Side-chain requirements of a nanobody directed at a secretion system sorting domain

A lysine on a β-strand was the most distinctive residue of the target site, offering a charged tip, a long aliphatic stem and an accessible backbone between two patches of hydrophobic side chains. The target was a secretion system C-terminal sorting domain-containing protein from the FCB group of bacteria, possibly represented here by a single domain. All structures and binding effects described below were predicted by computation, and none was measured.

Target sequence: MPVNYPVIQAYPNPFNPTTVISFELPVSSLVNLAVYDVSGRLISTVVNGWRDAGVHEVTFDGSGLVSGIYIYQLDIGSHSASGKMVLMK

Starting nanobody sequence: EVQLVESGGGTVQPGGSLRLSCEVSGTISTNFDGGWDRQAPGKQRELVATIFKDGLTVYADSVKGRFAISRDKDKNTVYLEMNNLKPEDTAVYYCDVDGITALTGFQVFSWGQGTQVTVSS

Residues were numbered sequentially along each chain, without an antibody numbering scheme. In the starting model the target's lysine, Lys84, formed a salt bridge with the binder's Asp96 and hydrogen bonds with its Thr50 and Asp98. CDR3 ran alongside the same strand, pairing with the backbone of target Ser82. CDR2 covered target Asn13, Pro14, Val86 and Met88, while the framework rested on target Val38, Ile69 and Ile71. Each mutant was made from, and compared with, the best design available at the time, termed the template.

The Q107R mutant was a keeper, predicted to bind the target better. Gln107, in CDR3, had contributed only a backbone hydrogen bond to target Ser82. Arginine preserved it, added hydrogen bonds to target Tyr72 and the backbone of Ile8, and packed against Ile8 and Gly83. Its length and polar tip probably allowed it to reach these partners in neighbouring strands. The binder's Asp96 also gained packing against Lys84. This mutant became the template.

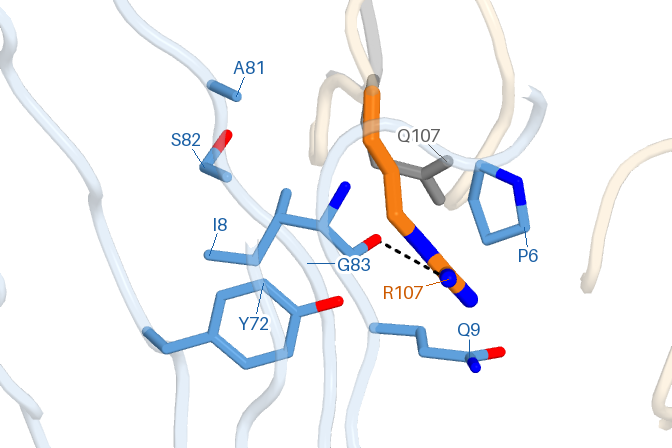
Q107R near target Ile8, Tyr72, Ser82 and Gly83, with the old side chain in gray, the new one in orange and target residues in blue. Dashes in these pictures mark polar contacts in a single prediction; the text goes by what most predictions agree on, which may be fewer bonds.

For this binder, F109W was predicted to hinder binding severely. Phe109, in CDR3, had lain across target Ile71, Ser82, Gly83 and Lys84 while its backbone bonded to Ser82. With tryptophan, no reliable complex was obtained. Glycine leaves room for a ring to lie close to a strand, but this space may have been too small for an indole.

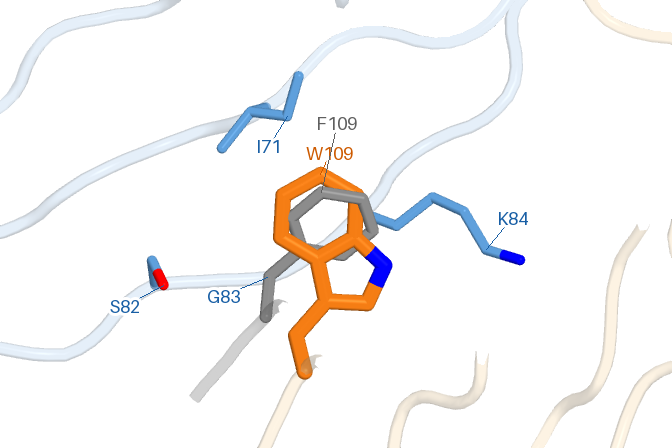
F109W beside target Ile71, Ser82, Gly83 and Lys84.

In predicted binding, the D98Q mutant was greatly impaired. The CDR3 aspartate had packed against target Gly83 and Lys84 and hydrogen-bonded to the lysine's backbone. The glutamine mutant could not be placed with confidence, suggesting that a longer, neutral side chain was a poor substitute for the compact carboxylate.

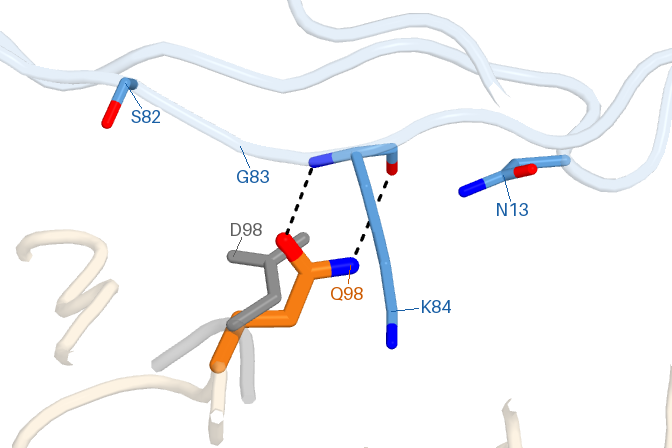
D98Q with target Asn13, Ser82, Gly83 and Lys84.

The T50K+R107P mutant was dropped, with far weaker binding predicted. Thr50, in CDR2, had hydrogen-bonded to target Lys84 and packed on Val86. A lysine here would bring two positive charges together, while proline could not reproduce the binder's Arg107 side-chain bonds to target Ile8 and Tyr72. The complex was left unresolved, and the two changes could not be assessed separately.

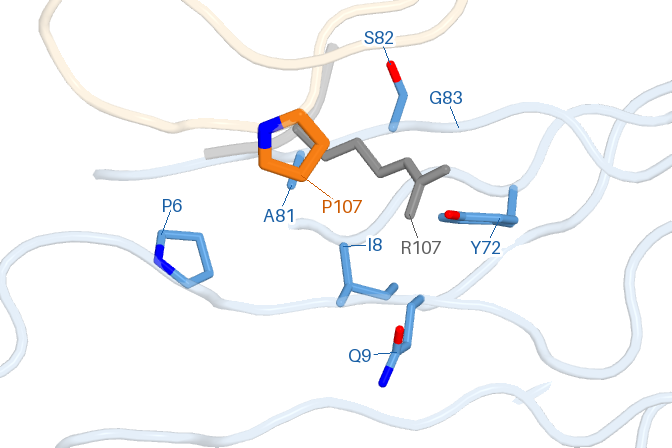
R107P, one of the two changes, near target Ile8, Tyr72 and Ser82.

R107S hindered modelled binding considerably. No dependable binding mode emerged to replace the one in which arginine had bridged target Ile8 and Tyr72. Serine can form hydrogen bonds, but it was presumably too short to reach either partner or to supply much packing.

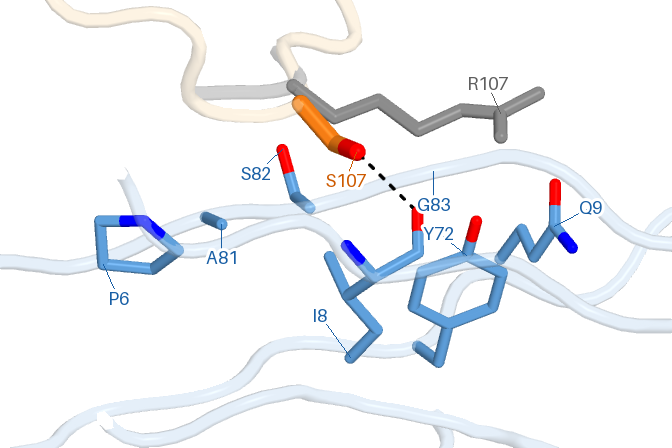
R107S with target Ile8, Tyr72, Ser82 and Gly83.

As to predicted binding, the R107E mutant was essentially unchanged. Glutamate lost the contacts with target Ile8 but kept the hydrogen bond to Tyr72 and the backbone pairing with Ser82, and packed on Tyr72, Ser82 and Gly83. Tolerance of a charge reversal suggested that reaching the tyrosine mattered more than carrying a positive charge. The template retained arginine.

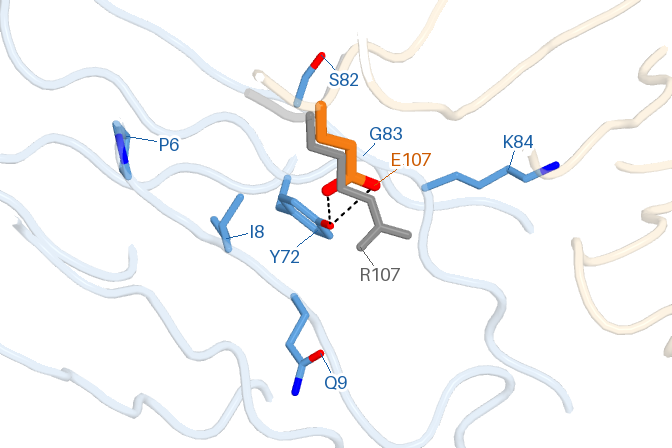
R107E near target Ile8, Tyr72, Ser82 and Gly83.

The V58P+F109Y mutant was rejected, being expected to bind much worse. Val58, in CDR2, had packed on target Pro14 and Met88, and Phe109 on Ile71 and the Lys84 strand. The mutant's position on the target was uncertain. Proline may have distorted the binder's backbone, or the tyrosine hydroxyl may have fitted poorly in a close, largely nonpolar contact; neither change was tested alone.

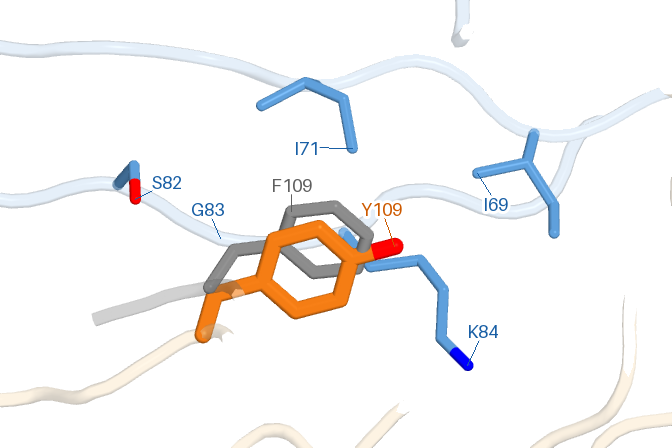
F109Y, one change of the pair, beside target Ile69, Ile71, Gly83 and Lys84.

For this nanobody, D98A was strongly detrimental to computed binding. Alanine removed the carboxylate that had engaged the backbone of target Lys84, and no convincing complex was found. Since both a shorter and a longer neutral residue had now fared badly, the aspartate appeared to supply a specific polar interaction.

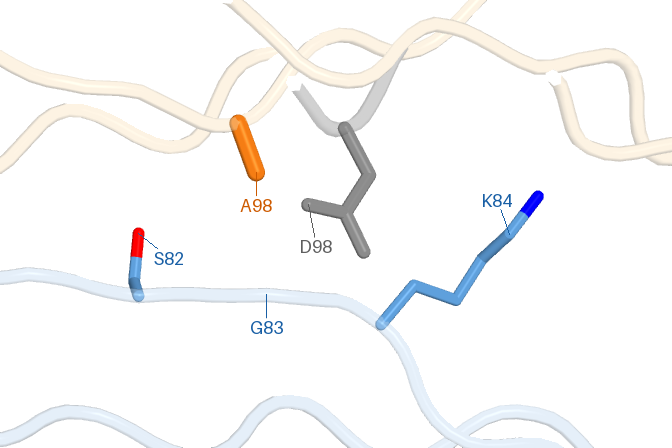
D98A next to target Ser82, Gly83 and Lys84.

Predicted binding of the L56V+D98T mutant was severely impaired. Leu56, in CDR2, had only brushed target Pro14, and valine made no persistent contact. Thr98 merely grazed target Ser82, Gly83 and Lys84, without the aspartate's hydrogen bond. The binder also lost the bonds from Arg107 to target Ile8 and from Val108 to Ser82. This loosening of CDR3 was consistent with an anchoring role for Asp98, although L56V may have contributed.

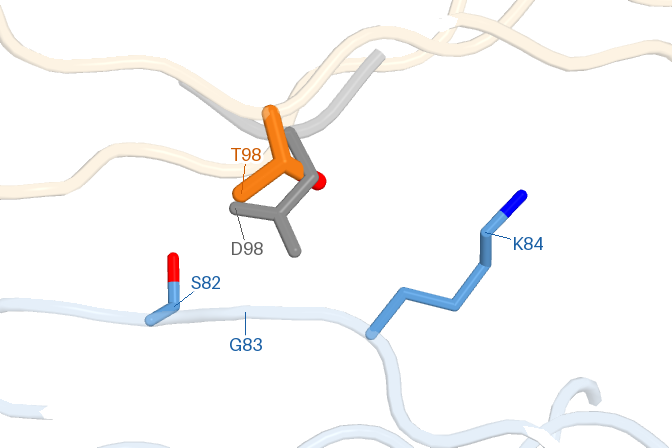
D98T, one of the two changes, with target Ser82, Gly83 and Lys84.

The Y59F+D96I mutant was discarded, with a large predicted loss of binding. Tyr59, in CDR2, had been in marginal contact with target Met88, whereas Asp96, in CDR3, had formed the salt bridge to Lys84. The mutant gave no trustworthy complex. Leaving the lysine's charge beside a hydrocarbon side chain seemed the likelier cause, but the pair did not isolate it.

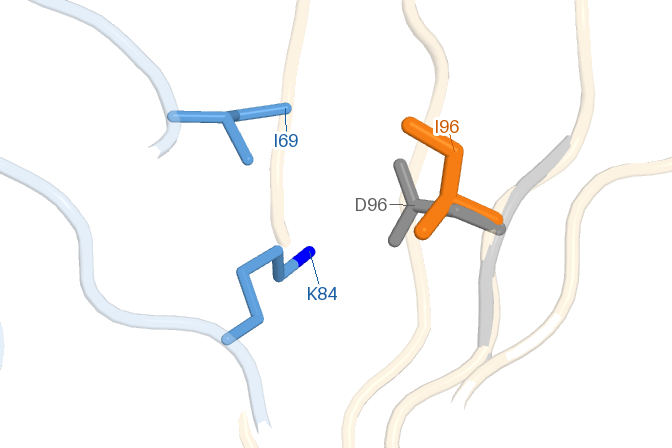
D96I near target Ile69 and Lys84, with the mutant laid onto the earlier design's pose.

R107Y was calculated to hinder binding greatly. The arginine's bonds to target Ile8 and Tyr72 gave way to no well-defined arrangement. Although tyrosine is long and has a polar tip, its rigid ring probably could not follow the path available to arginine or glutamate.

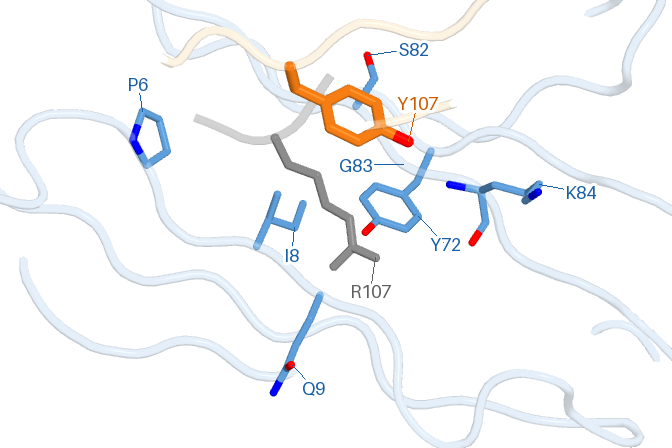
R107Y with target Ile8, Tyr72, Ser82 and Gly83.

In terms of modelled binding, the R107G mutant was heavily impaired. Glycine kept the backbone pairing with target Ser82 but lost every contact with Ile8, Tyr72 and Gly83. Strand pairing alone thus seemed insufficient, and the added flexibility may also have unsettled CDR3.

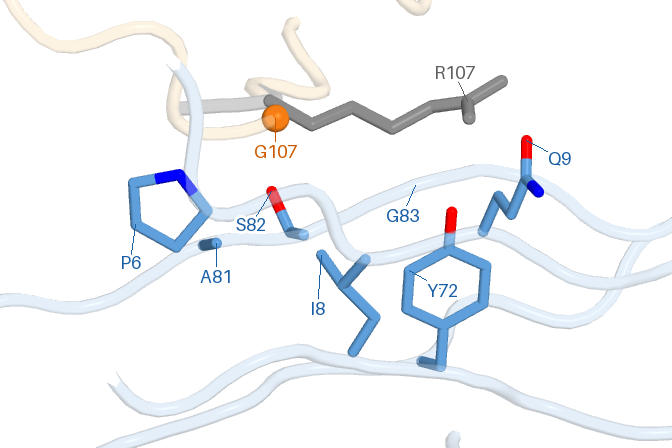
R107G near target Ile8, Tyr72, Ala81 and Ser82.

The G34W+G35S mutant was set aside, as it was predicted to bind far less well. Both CDR1 glycines had lain just within reach of target Lys84, and their replacement left no credible complex. Added side chains may have crowded the binder residues surrounding the lysine, though the share of each change was unknown.

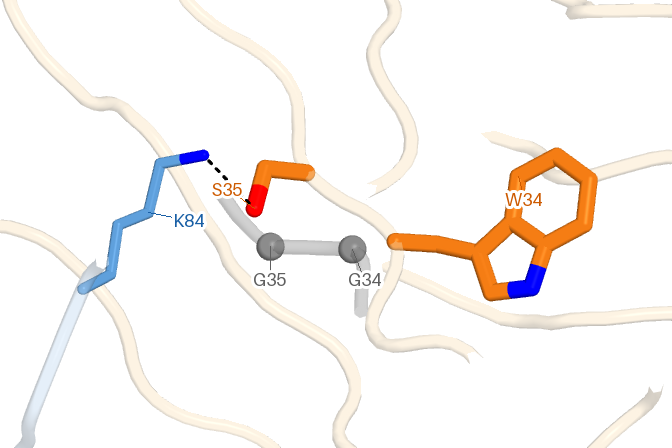
G34W+G35S beside target Lys84.

For this binder, F106L helped predicted binding. In the template, this CDR3 phenylalanine had packed on target His79 and Ser80; leucine instead lay against Tyr5 and Pro6. The smaller, branched side chain may have fitted more readily against the rings of the target's N-terminal loop. This mutant, carrying Q107R+F106L, became the template.

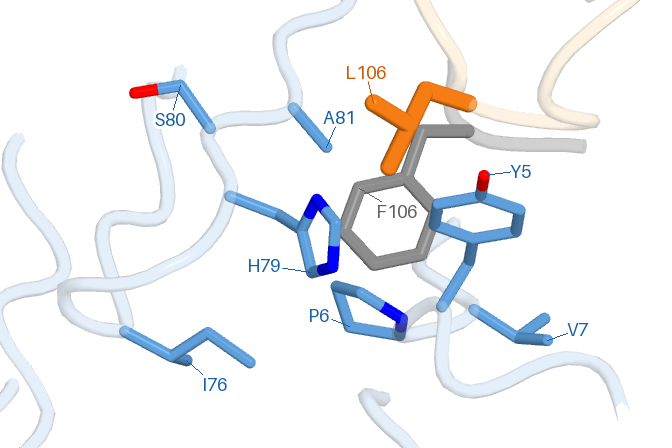
F106L among target Tyr5, Pro6, His79 and Ser80.

With respect to predicted binding, the G34A mutant was much impaired. Like the CDR1 glycine, alanine made only a glancing contact with target Lys84, but the binder's Asp96 no longer packed on the lysine. So large a penalty for one methyl group suggested that the space or backbone geometry afforded by glycine helped to position nearby binder residues.

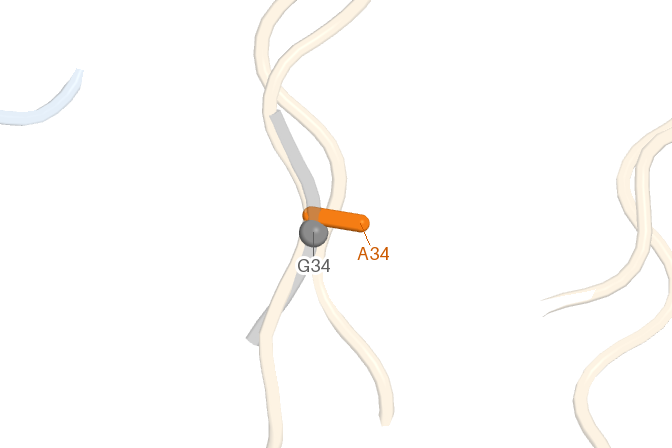
G34A, with no target residue close enough to be drawn.

The F52H+V58W mutant was dropped, with much poorer binding expected. In CDR2, Phe52 had covered target Asn13, Pro14 and Val86, and Val58 had packed on Met88. The mutant could not be docked reliably. Histidine may have been too polar for this patch or tryptophan too bulky, and the result did not distinguish between them.

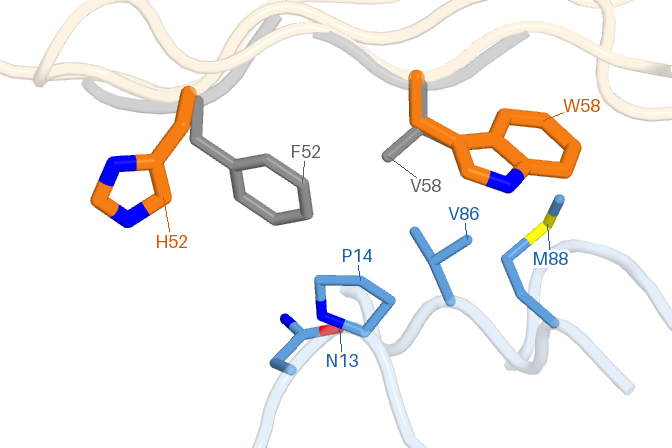
F52H+V58W near target Asn13, Pro14, Val86 and Met88, with the mutant laid onto the earlier design's pose.

T30R hindered computed binding. Neither threonine nor arginine at this CDR1 position made lasting contact with the target, although the binder's Asp96 again lost its packing against Lys84. Any effect was presumably indirect, and the contacts did not reveal how it arose.

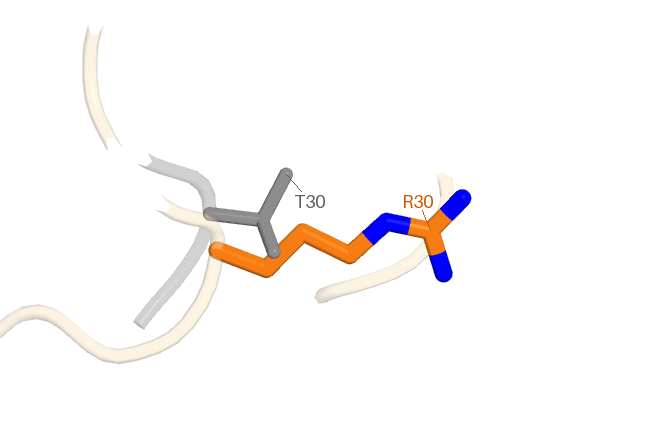
T30R, with no target residue near enough to be shown.

Predicted binding of the T101L+A102L mutant was improved. Neither CDR3 position touched the target consistently, before or after, so the contacts did not explain the gain. The leucines may have favoured a suitable loop conformation, but neither could be credited individually. Both were carried forward into the template.

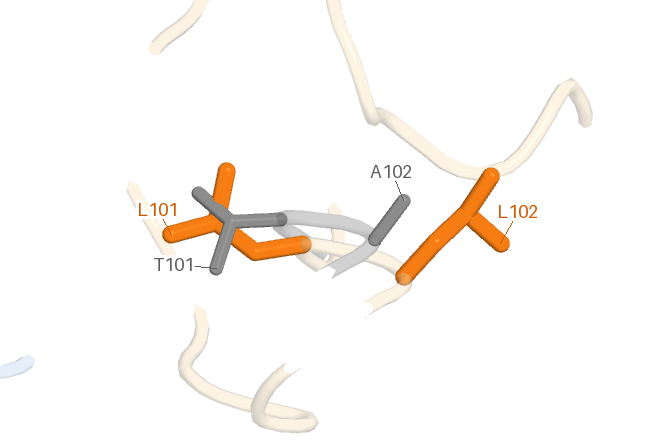
T101L+A102L, with no target residue within drawing range.

The R107P mutant was not kept, being predicted to bind worse. Proline retained a backbone bond with target Ser82 and packed on Ile8, Tyr72, Ala81 and Ser82, but lost the arginine's hydrogen bonds to Ile8 and Tyr72. The binder's Leu106 gained contact with target Ala81, while its Leu47 and Thr50 lost packing on Gly68 and Val86, respectively. The ring's packing may explain why the penalty was milder than for glycine or serine, although those were tested on an earlier template.

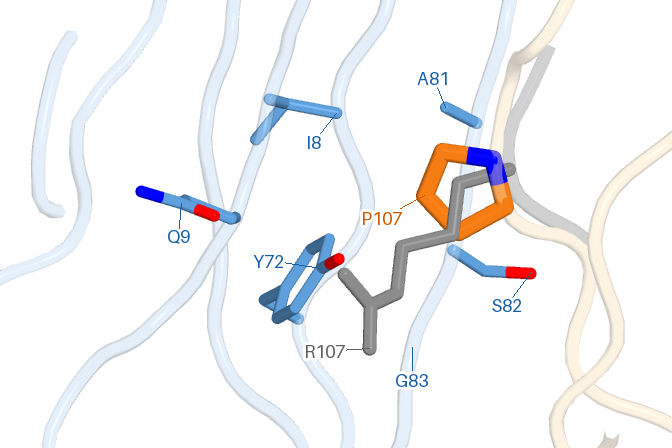
R107P against target Ile8, Tyr72, Ala81 and Ser82.

The best design overall therefore carried T101L+A102L+F106L+Q107R. It was predicted to bind far better than the starting nanobody, and its interface was modelled with confidence.

Final sequence: EVQLVESGGGTVQPGGSLRLSCEVSGTISTNFDGGWDRQAPGKQRELVATIFKDGLTVYADSVKGRFAISRDKDKNTVYLEMNNLKPEDTAVYYCDVDGILLLTGLRVFSWGQGTQVTVSS

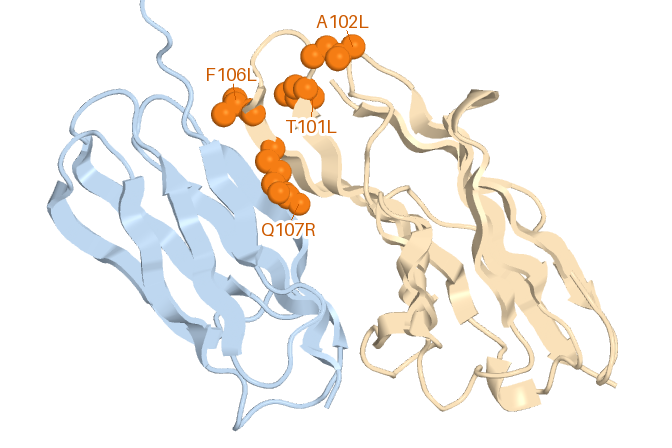
The whole final complex, with the target in pale blue, the binder in pale orange and the side chains that differ from the start as orange spheres.

Taken together, the predictions favoured a binder that surrounded target Lys84 with compact polar partners: Asp96 for the salt bridge, Asp98 for the backbone and Thr50 for a further hydrogen bond, with glycine retained at binder position 34. They also favoured CDR3 backbone pairing with target Ser82 through positions 107 to 109. Position 107 was best served by a long, flexible side chain that bonded to target Tyr72, either arginine or glutamate, and position 109 by phenylalanine lying over Ile71 and Gly83. Leucine was preferred to phenylalanine at 106, against target Tyr5 and Pro6, and the leucine pair at 101 and 102 helped without direct contact.

Hydrophobic packing completed the modelled interface, with the binder's Phe52, Leu56 and Val58 on the target patch formed by Pro14, Val86 and Met88, and its Leu47 and Trp111 on Val38, Ile69 and Ile71, although these were varied only in combination or not at all. The predictions argued against replacing Asp98, enlarging Gly34 or Phe109, introducing arginine at 30, and placing small or ring-containing residues at 107. Less directly, they discouraged removing the negative charge beside target Lys84 or adding a positive one.